# Fitting a minibinder to a RelE/ParE family toxin

How do you cover a greasy patch that has charged side chains all around it? That is the problem posed by this site on a bacterial RelE/ParE family toxin, part of a type II toxin-antitoxin system. Its helices and a neighbouring strand present nonpolar side chains alongside arginine and glutamate, and a binder has to accommodate both.

Our binder is a 76-residue miniprotein. All the structures and binding effects here are predicted by computer, and none has been measured.

Target sequence: MTPRYRVEFTRSARKEFERLPAKFRSKVIEALTLLSVNPYSELLQIKKLRGEEHLFRVRLRDHRVVYEIRDKTLVVTVIKIGHRREVYRR

Starting binder: QIDFTDIDFAKFKTAEGFLRFLIKQLRRAFKGNPKIAKAFIKAVKSAFKKSKSPEELRLFAIALENLIQAFRRRRQ

Predicted complex (target, then binder):
Amino acid sequence: MTPRYRVEFTRSARKEFERLPAKFRSKVIEALTLLSVNPYSELLQIKKLRGEEHLFRVRLRDHRVVYEIRDKTLVVTVIKIGHRREVYRR
Amino acid sequence: QIDFTDIDFAKFKTAEGFLRFLIKQLRRAFKGNPKIAKAFIKAVKSAFKKSKSPEELRLFAIALENLIQAFRRRRQ
Repeated sequence: MTPRYRVEFTRSARKEFERLPAKFRSKVIEALTLLSVNPYSELLQIKKLRGEEHLFRVRLRDHRVVYEIRDKTLVVTVIKIGHRREVYRR
Repeated sequence: QIDFTDIDFAKFKTAEGFLRFLIKQLRRAFKGNPKIAKAFIKAVKSAFKKSKSPEELRLFAIALENLIQAFRRRRQ
């Protein structure tokens, strides 16, 4: 099993990651590692988001990671990370 | 500086030996950001607990390298 996708972060997502409770930072790393292998992995609770064609979120208890998948360039871009009540605000 | 794809797996006779190597490399990679280092170390320890096969840990480490570079790119 090898990674197929390069992972990138927006500037804001990187800051959000650093502000997470320590417990969730490691869980996000585990999820992103799986996403780098298969961003459609059935091992994760993934949903496609409405409004933008390539946006998805993975559920980690009461937190969410929102990401974009670009299949032609094999890139996963992490857009937002946070508590479920706050992560969908633009 | 970190390239887990070239690691000679036969060099590490036990999964525990490989785990110690990964933890050392993670501390070096994120020396200036202990929050990120701790998060990666915890993730690697969790993977080790779930699978004690050195081969499965190697595969996890290769996938992890991709993520390590994502956290370091803005400083390069």

The binder's helix 2 lies along the target helix carrying Arg25, Ile29 and Glu30, while its helix 3 reaches the target strand at Val7 and Phe9. A script chooses the mutations, and each design is made from and compared with the best so far, which we call the template.

## Design 1: A39I and R72P

Q: What happens with A39I in helix 2 and R72P in helix 3?

A: The design ranks worse. In the template, binder Ala39 rests against target Arg25, and binder Arg72 has no lasting partner. The mutant cannot be placed reliably on the target. Proline tends to disrupt helices, but either mutation could be responsible.

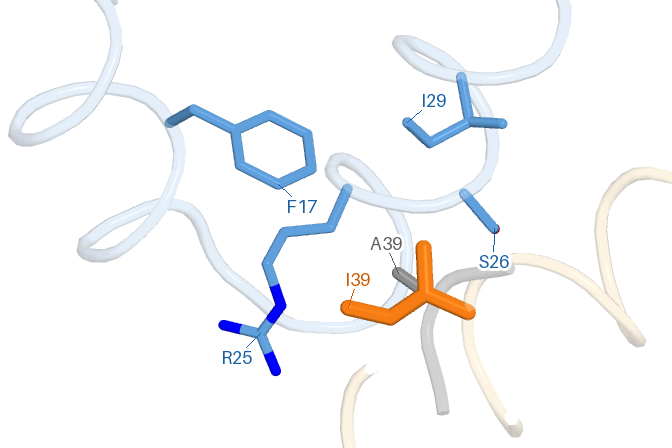
A39I, with the old side chain in gray, the new one in orange, and target Phe17, Arg25, Ser26 and Ile29 in blue. These views use one predicted model apiece and draw its polar contacts as dashes; some don't hold up in repeat predictions, and the text doesn't count them.

## Design 2: A39I

Q: What does A39I do alone?

A: Predicted binding is much weaker, and no convincing complex forms. Isoleucine is bulkier than alanine and branches close to the backbone, so it may fit poorly beside target Arg25 in this version of the binder.

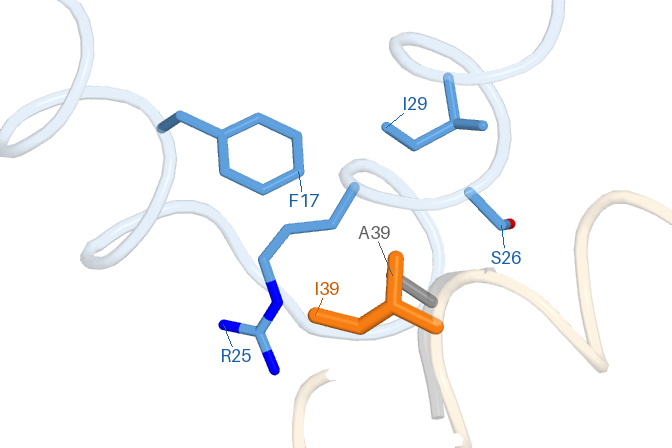
A39I with target Phe17, Arg25, Ser26 and Ile29.

## Design 3: L67N and R74K

Q: How does helix 3 respond to L67N and R74K?

A: This is a far poorer predicted binder, with no dependable placement. Binder Leu67 normally nestles among target Val7, Phe9, Ile29 and Leu32, where polar asparagine would probably be costly to bury. The lysine, meanwhile, keeps a positive charge at a position facing target Arg11 and Arg14.

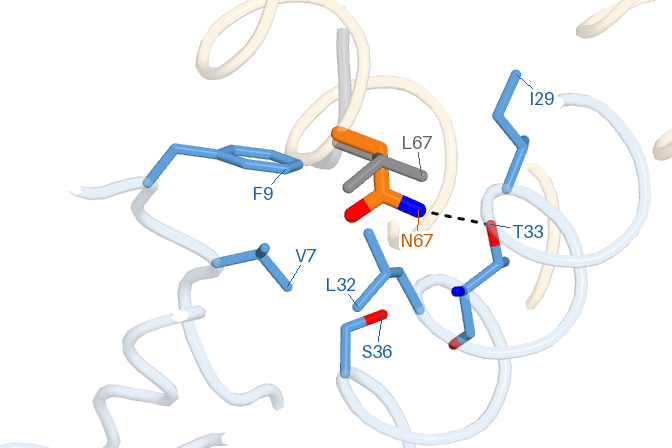
L67N with target Val7, Phe9, Ile29 and Leu32.

## Design 4: A39R

Q: What about A39R, which puts arginine in helix 2?

A: It ranks far worse, and its binding geometry is uncertain. Binder Ala39 touches target Arg25, so a long, positive replacement plausibly brings both crowding and repulsion.

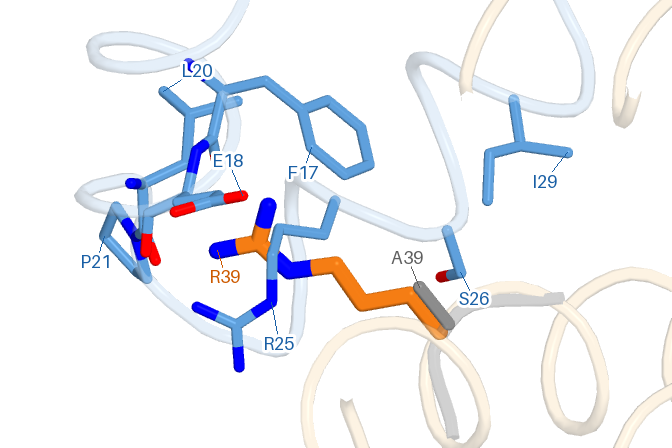
A39R laid onto the template's pose, near target Phe17, Arg25, Ser26 and Ile29.

## Design 5: K42T, A70M and R74Q

Q: What comes of combining K42T in helix 2 with A70M and R74Q in helix 3?

A: The modelled interaction gets stronger, and this becomes the template. Binder Arg74 had like-charged neighbours in target Arg11 and Arg14. Neutral Gln74 instead hydrogen bonds to the backbone of target Phe9, and through its own backbone to Arg14.

Binder Met70 keeps alanine's contact with target Phe9 but gives up those with Val7 and Arg14, while binder Thr42 touches target Ser26 as lysine did. Relief of repulsion is a reasonable explanation, though no mutation is tested alone.

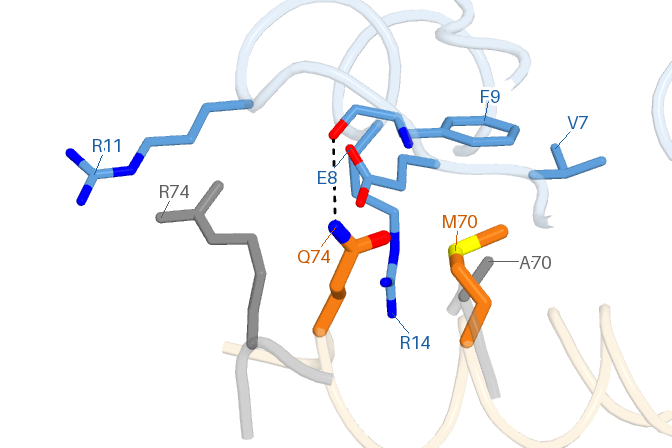
R74Q and A70M with target Val7, Phe9, Arg11 and Arg14.

## Design 6: F60L and F71W

Q: What if two helix 3 phenylalanines change, through F60L and F71W?

A: Predicted affinity is much lower, with no trustworthy complex to inspect. In the template, binder Phe60 covers target Thr33, and binder Phe71 fits among target Phe9, Arg14, Phe17 and Ile29. Shrinking one side chain while enlarging the other may upset that fit.

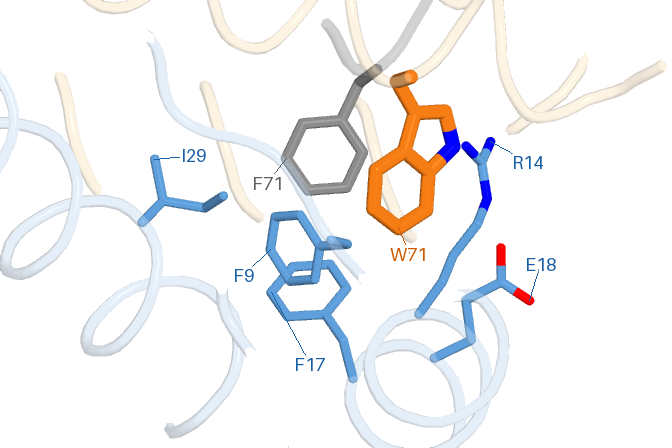
F71W with target Phe9, Arg14, Phe17 and Ile29.

## Design 7: S46W, F60H and Q74Y

Q: How do S46W, F60H and Q74Y fare together?

A: They rank far worse, leaving the binder's position unresolved. Large rings replace binder Ser46, which hydrogen bonds to target Glu30, and binder Gln74, which bonds to the target strand. A more polar ring also replaces the phenylalanine over target Thr33. Any of these could contribute.

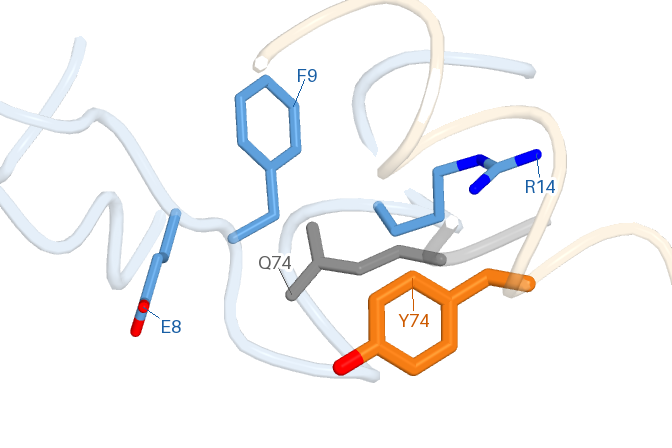
Q74Y with target Glu8, Phe9 and Arg14.

## Design 8: M70T

Q: What is the effect of M70T in helix 3?

A: Predicted binding is about the same, so Met70 stays. Methionine leans on target Phe9, whereas threonine touches both Val7 and Phe9 and hydrogen bonds to the Val7 backbone. The strand seems to accept either arrangement.

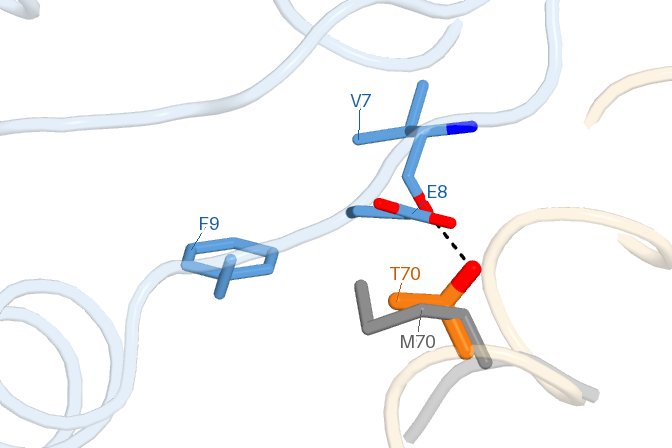
M70T with target Val7, Glu8 and Phe9.

## Design 9: A39I

Q: How does A39I behave on the current template?

A: The modelled interaction gets weaker, although this time there is a defined complex. Binder Ile39 retains target Arg25 and adds packing and a backbone hydrogen bond with Ser26. However, binder Lys35 and Ile36 lose touch with target Arg25 and Phe17, respectively, which may outweigh the local gain.

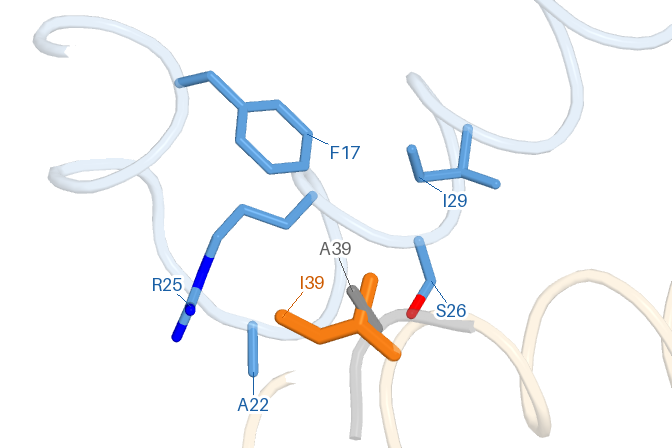
A39I with target Phe17, Ala22, Arg25, Ser26 and Ile29.

## Design 10: A39D, L67R and R75K

Q: What follows from the charged replacements A39D, L67R and R75K?

A: Predicted affinity is far lower, and no reliable arrangement emerges. Binder Leu67 sits against target Val7, Leu32 and Thr33, so burying arginine there is a likely problem. Its effect cannot be separated from the changes beside target Arg25 and at binder position 75, which only grazes target Arg14.

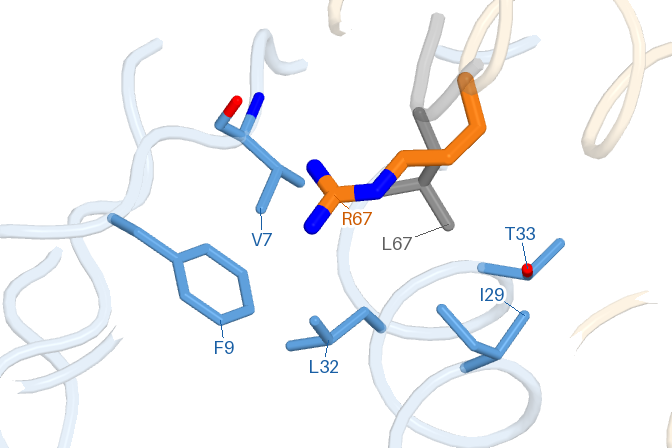
L67R laid onto the template's pose, near target Val7, Phe9, Ile29, Leu32 and Thr33.

## Design 11: A39D, F71W and R75Q

Q: And if A39D comes with F71W and R75Q?

A: The result is a poorer predicted binder. Binder Asp39 forms a salt bridge with target Arg25. Binder Trp71 keeps target Phe9, Arg14 and Phe17 but loses Ile29, which binder Leu67 picks up. Binder Gln75, like the arginine before it, only brushes target Arg14. These contacts do not clearly explain the decline.

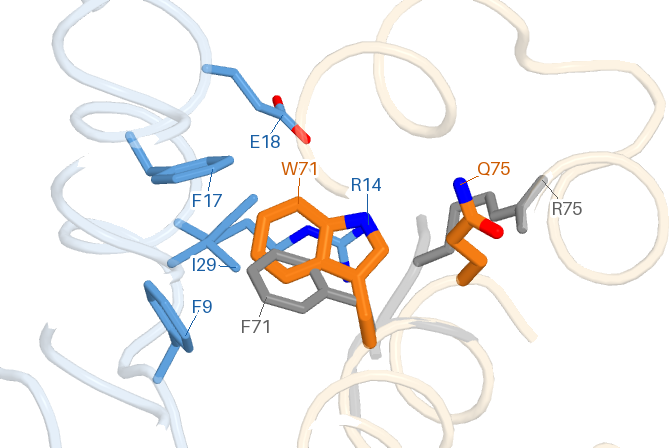
F71W and R75Q with target Phe9, Arg14, Phe17 and Ile29.

## Design 12: A47L

Q: What does A47L do in helix 2?

A: Predicted binding is stronger, and Leu47 joins the template. Alanine makes no consistent contact here, but leucine reaches target Glu30, Thr33 and Leu34, apparently filling unused space with nonpolar surface. Binder Leu59 and Phe60 also gain contact with target Val37 and Leu34, respectively, although binder Ile36 lets go of target Phe17.

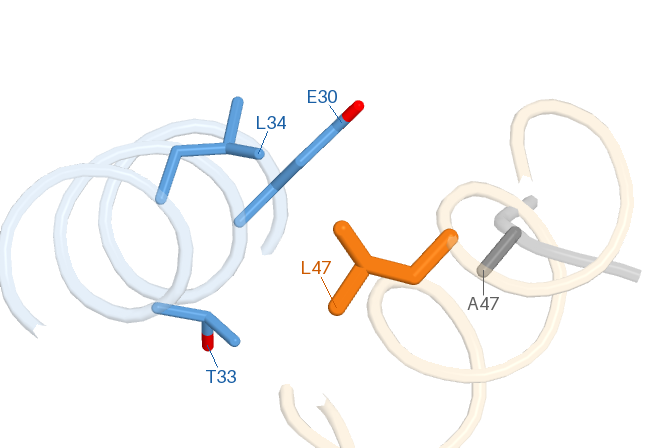
A47L with target Glu30, Thr33 and Leu34.

## Design 13: D8E, L59E and F60L

Q: Where do D8E in a loop and L59E and F60L in helix 3 leave the design?

A: It ranks about level, and the template is unchanged. Binder position 8 has no steady partner either way, and position 59 trades target Val37 for Met1. Binder Leu60 only skims target Thr33 and Leu34, where phenylalanine covers both plus Val37. That ring appears dispensable in this setting.

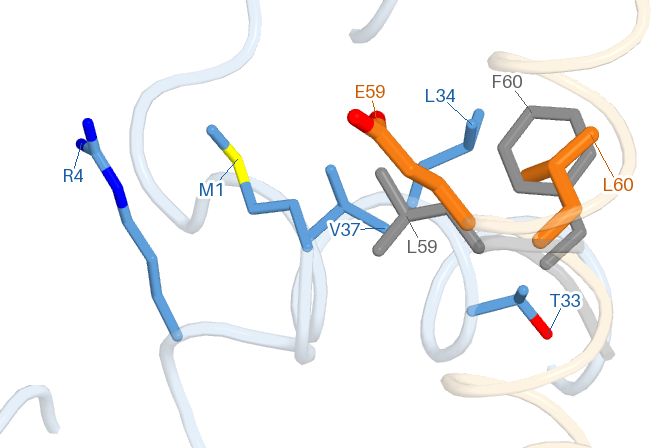
L59E and F60L with target Met1, Thr33, Leu34 and Val37.

## Design 14: S46G

Q: What happens when S46G removes a helix 2 side chain?

A: Predicted affinity hardly moves, and the template keeps Ser46. Glycine gives up serine's hydrogen bond to target Glu30. That bond seems to add little, perhaps because water can serve the glutamate equally well.

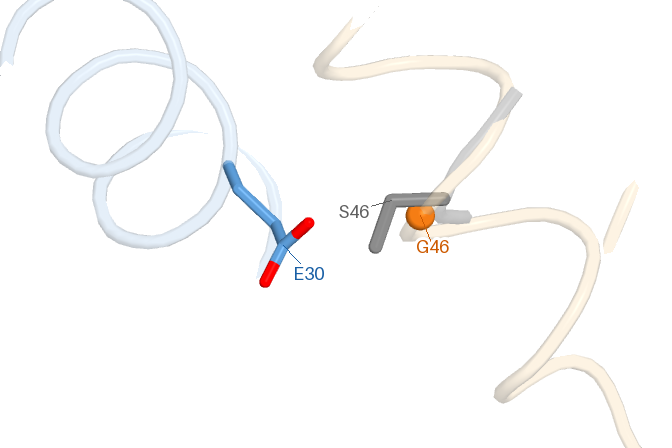
S46G with target Glu30.

## Design 15: A43K

Q: How does A43K, about a turn earlier in the helix, compare?

A: The modelled interaction gets much weaker, with no credible bound position. Binder Ala43 lies against target Ile29 and Glu30. Lysine could in principle pair with the glutamate, but there is probably too little room between the helices.

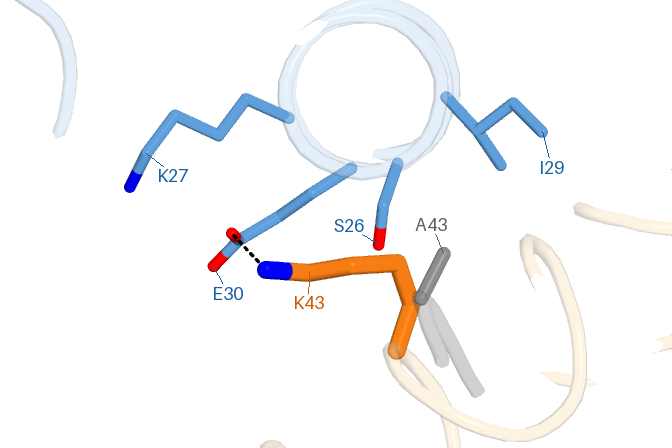
A43K with target Ser26, Lys27, Ile29 and Glu30.

## Design 16: I62Y and N66D

Q: What do I62Y and N66D bring to helix 3?

A: Predicted binding is essentially unchanged, and neither is kept. Binder Ile62 has no regular partner, whereas Tyr62 rests on target Arg4. Binder Asp66 forms a salt bridge with that arginine, but loses asparagine's contact with target Arg6 and its hydrogen bond to the Val7 backbone. The gains and losses may cancel.

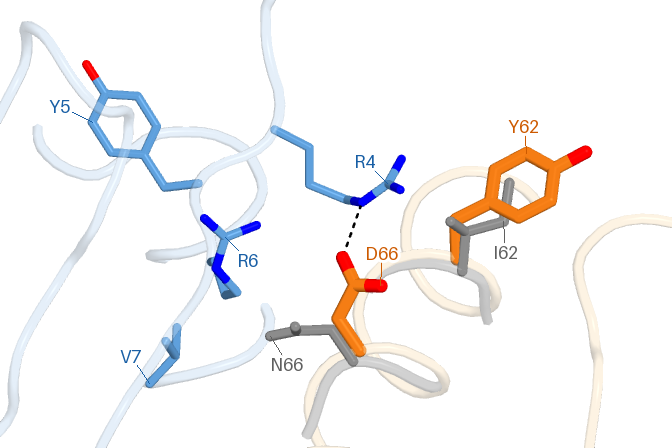
N66D and I62Y with target Arg4, Tyr5, Arg6 and Val7.

## Design 17: A63S, N66F and L67Y

Q: How does the helix 3 cluster A63S, N66F and L67Y perform?

A: It is a much poorer predicted binder and cannot be positioned with confidence. In the template, binder Ala63 meets target Thr33, binder Asn66 bonds to the strand, and binder Leu67 contacts target Val7, Leu32 and Thr33. Added rings and hydroxyl groups may overfill this region.

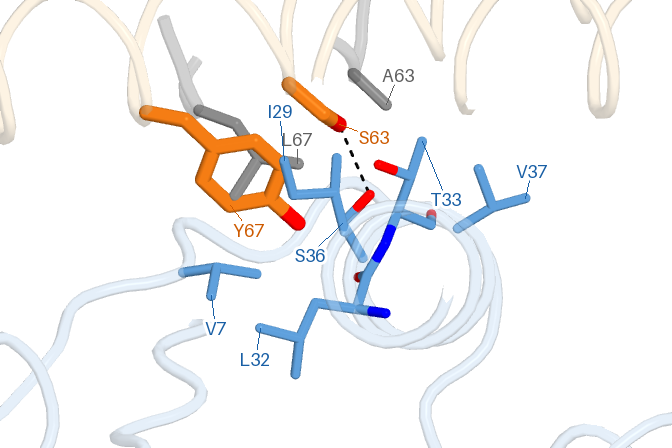
L67Y and A63S with target Val7, Ile29, Leu32 and Thr33.

## Design 18: A39I and F40W

Q: What happens when A39I is paired with neighbouring F40W?

A: The design ranks better, and both mutations are kept. Binder Ile39 extends alanine's contact with target Arg25 to Ala22 and Ser26, with a backbone hydrogen bond to the serine. Binder Trp40 sits on target Ile29, as phenylalanine did. Elsewhere, binder Lys50 gains packing against target Glu30 and Leu43, and binder Gln74 gains a hydrogen bond to target Arg14, while binder Ala43 loses target Glu30.

Tryptophan may shift the fit so that isoleucine is accommodated. But the earlier A39I designs also lack Leu47, and F40W is never tried alone, so the credit belongs to the pair on this template.

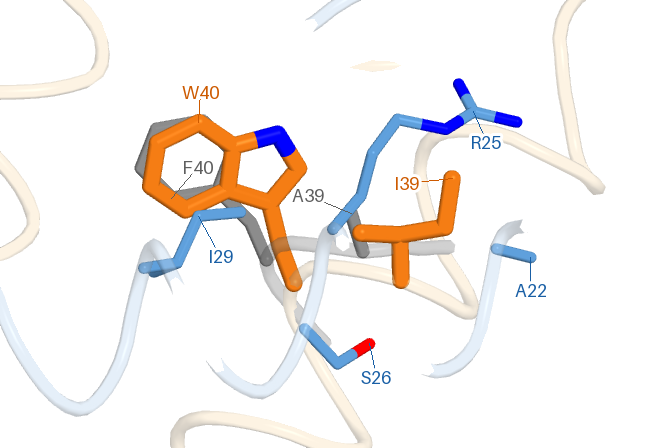
A39I and F40W with target Ala22, Arg25, Ser26 and Ile29.

## The resulting binder

Design 18 is the best overall, carrying A39I, F40W, K42T, A47L, A70M and R74Q. It ranks far better than the starting binder, and its interface is predicted with confidence.

Final sequence: QIDFTDIDFAKFKTAEGFLRFLIKQLRRAFKGNPKIAKIWITAVKSLFKKSKSPEELRLFAIALENLIQMFRRQRQ

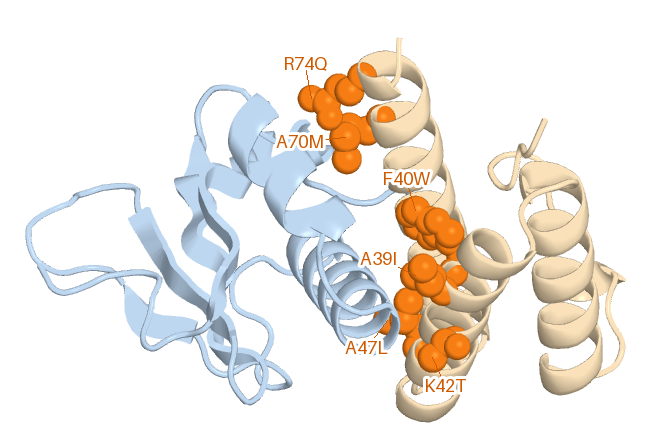
The whole final complex, with the target in pale blue, the binder in pale orange, and side chains that differ from the start as orange spheres.

## What this target wants from a binder

The predictions favor a nonpolar centre with carefully matched sizes. On binder helix 2, that means small Ala43 against target Ile29 and a longer Leu47 reaching target Thr33 and Leu34. Binder Ile39 is favored alongside Trp40 with Leu47 present, but ranks worse when introduced alone on earlier templates.

On helix 3, they favor Leu67 against target Val7 and Leu32, and Phe71 against target Phe9 and Phe17. Every design replacing either ranks worse, though always with other mutations present. Near target Arg14, the preferred combination has a neutral, hydrogen-bonding glutamine at binder position 74.

There is more latitude at binder positions 46, 59, 60, 62, 66 and 70, where some replacements leave predicted binding level. The predictions argue against arginine at 39 and lysine at 43 and, less directly, against polar or charged side chains at 67. They also caution against counting on a new salt bridge or hydrogen bond, since several designs gain one without ranking any better.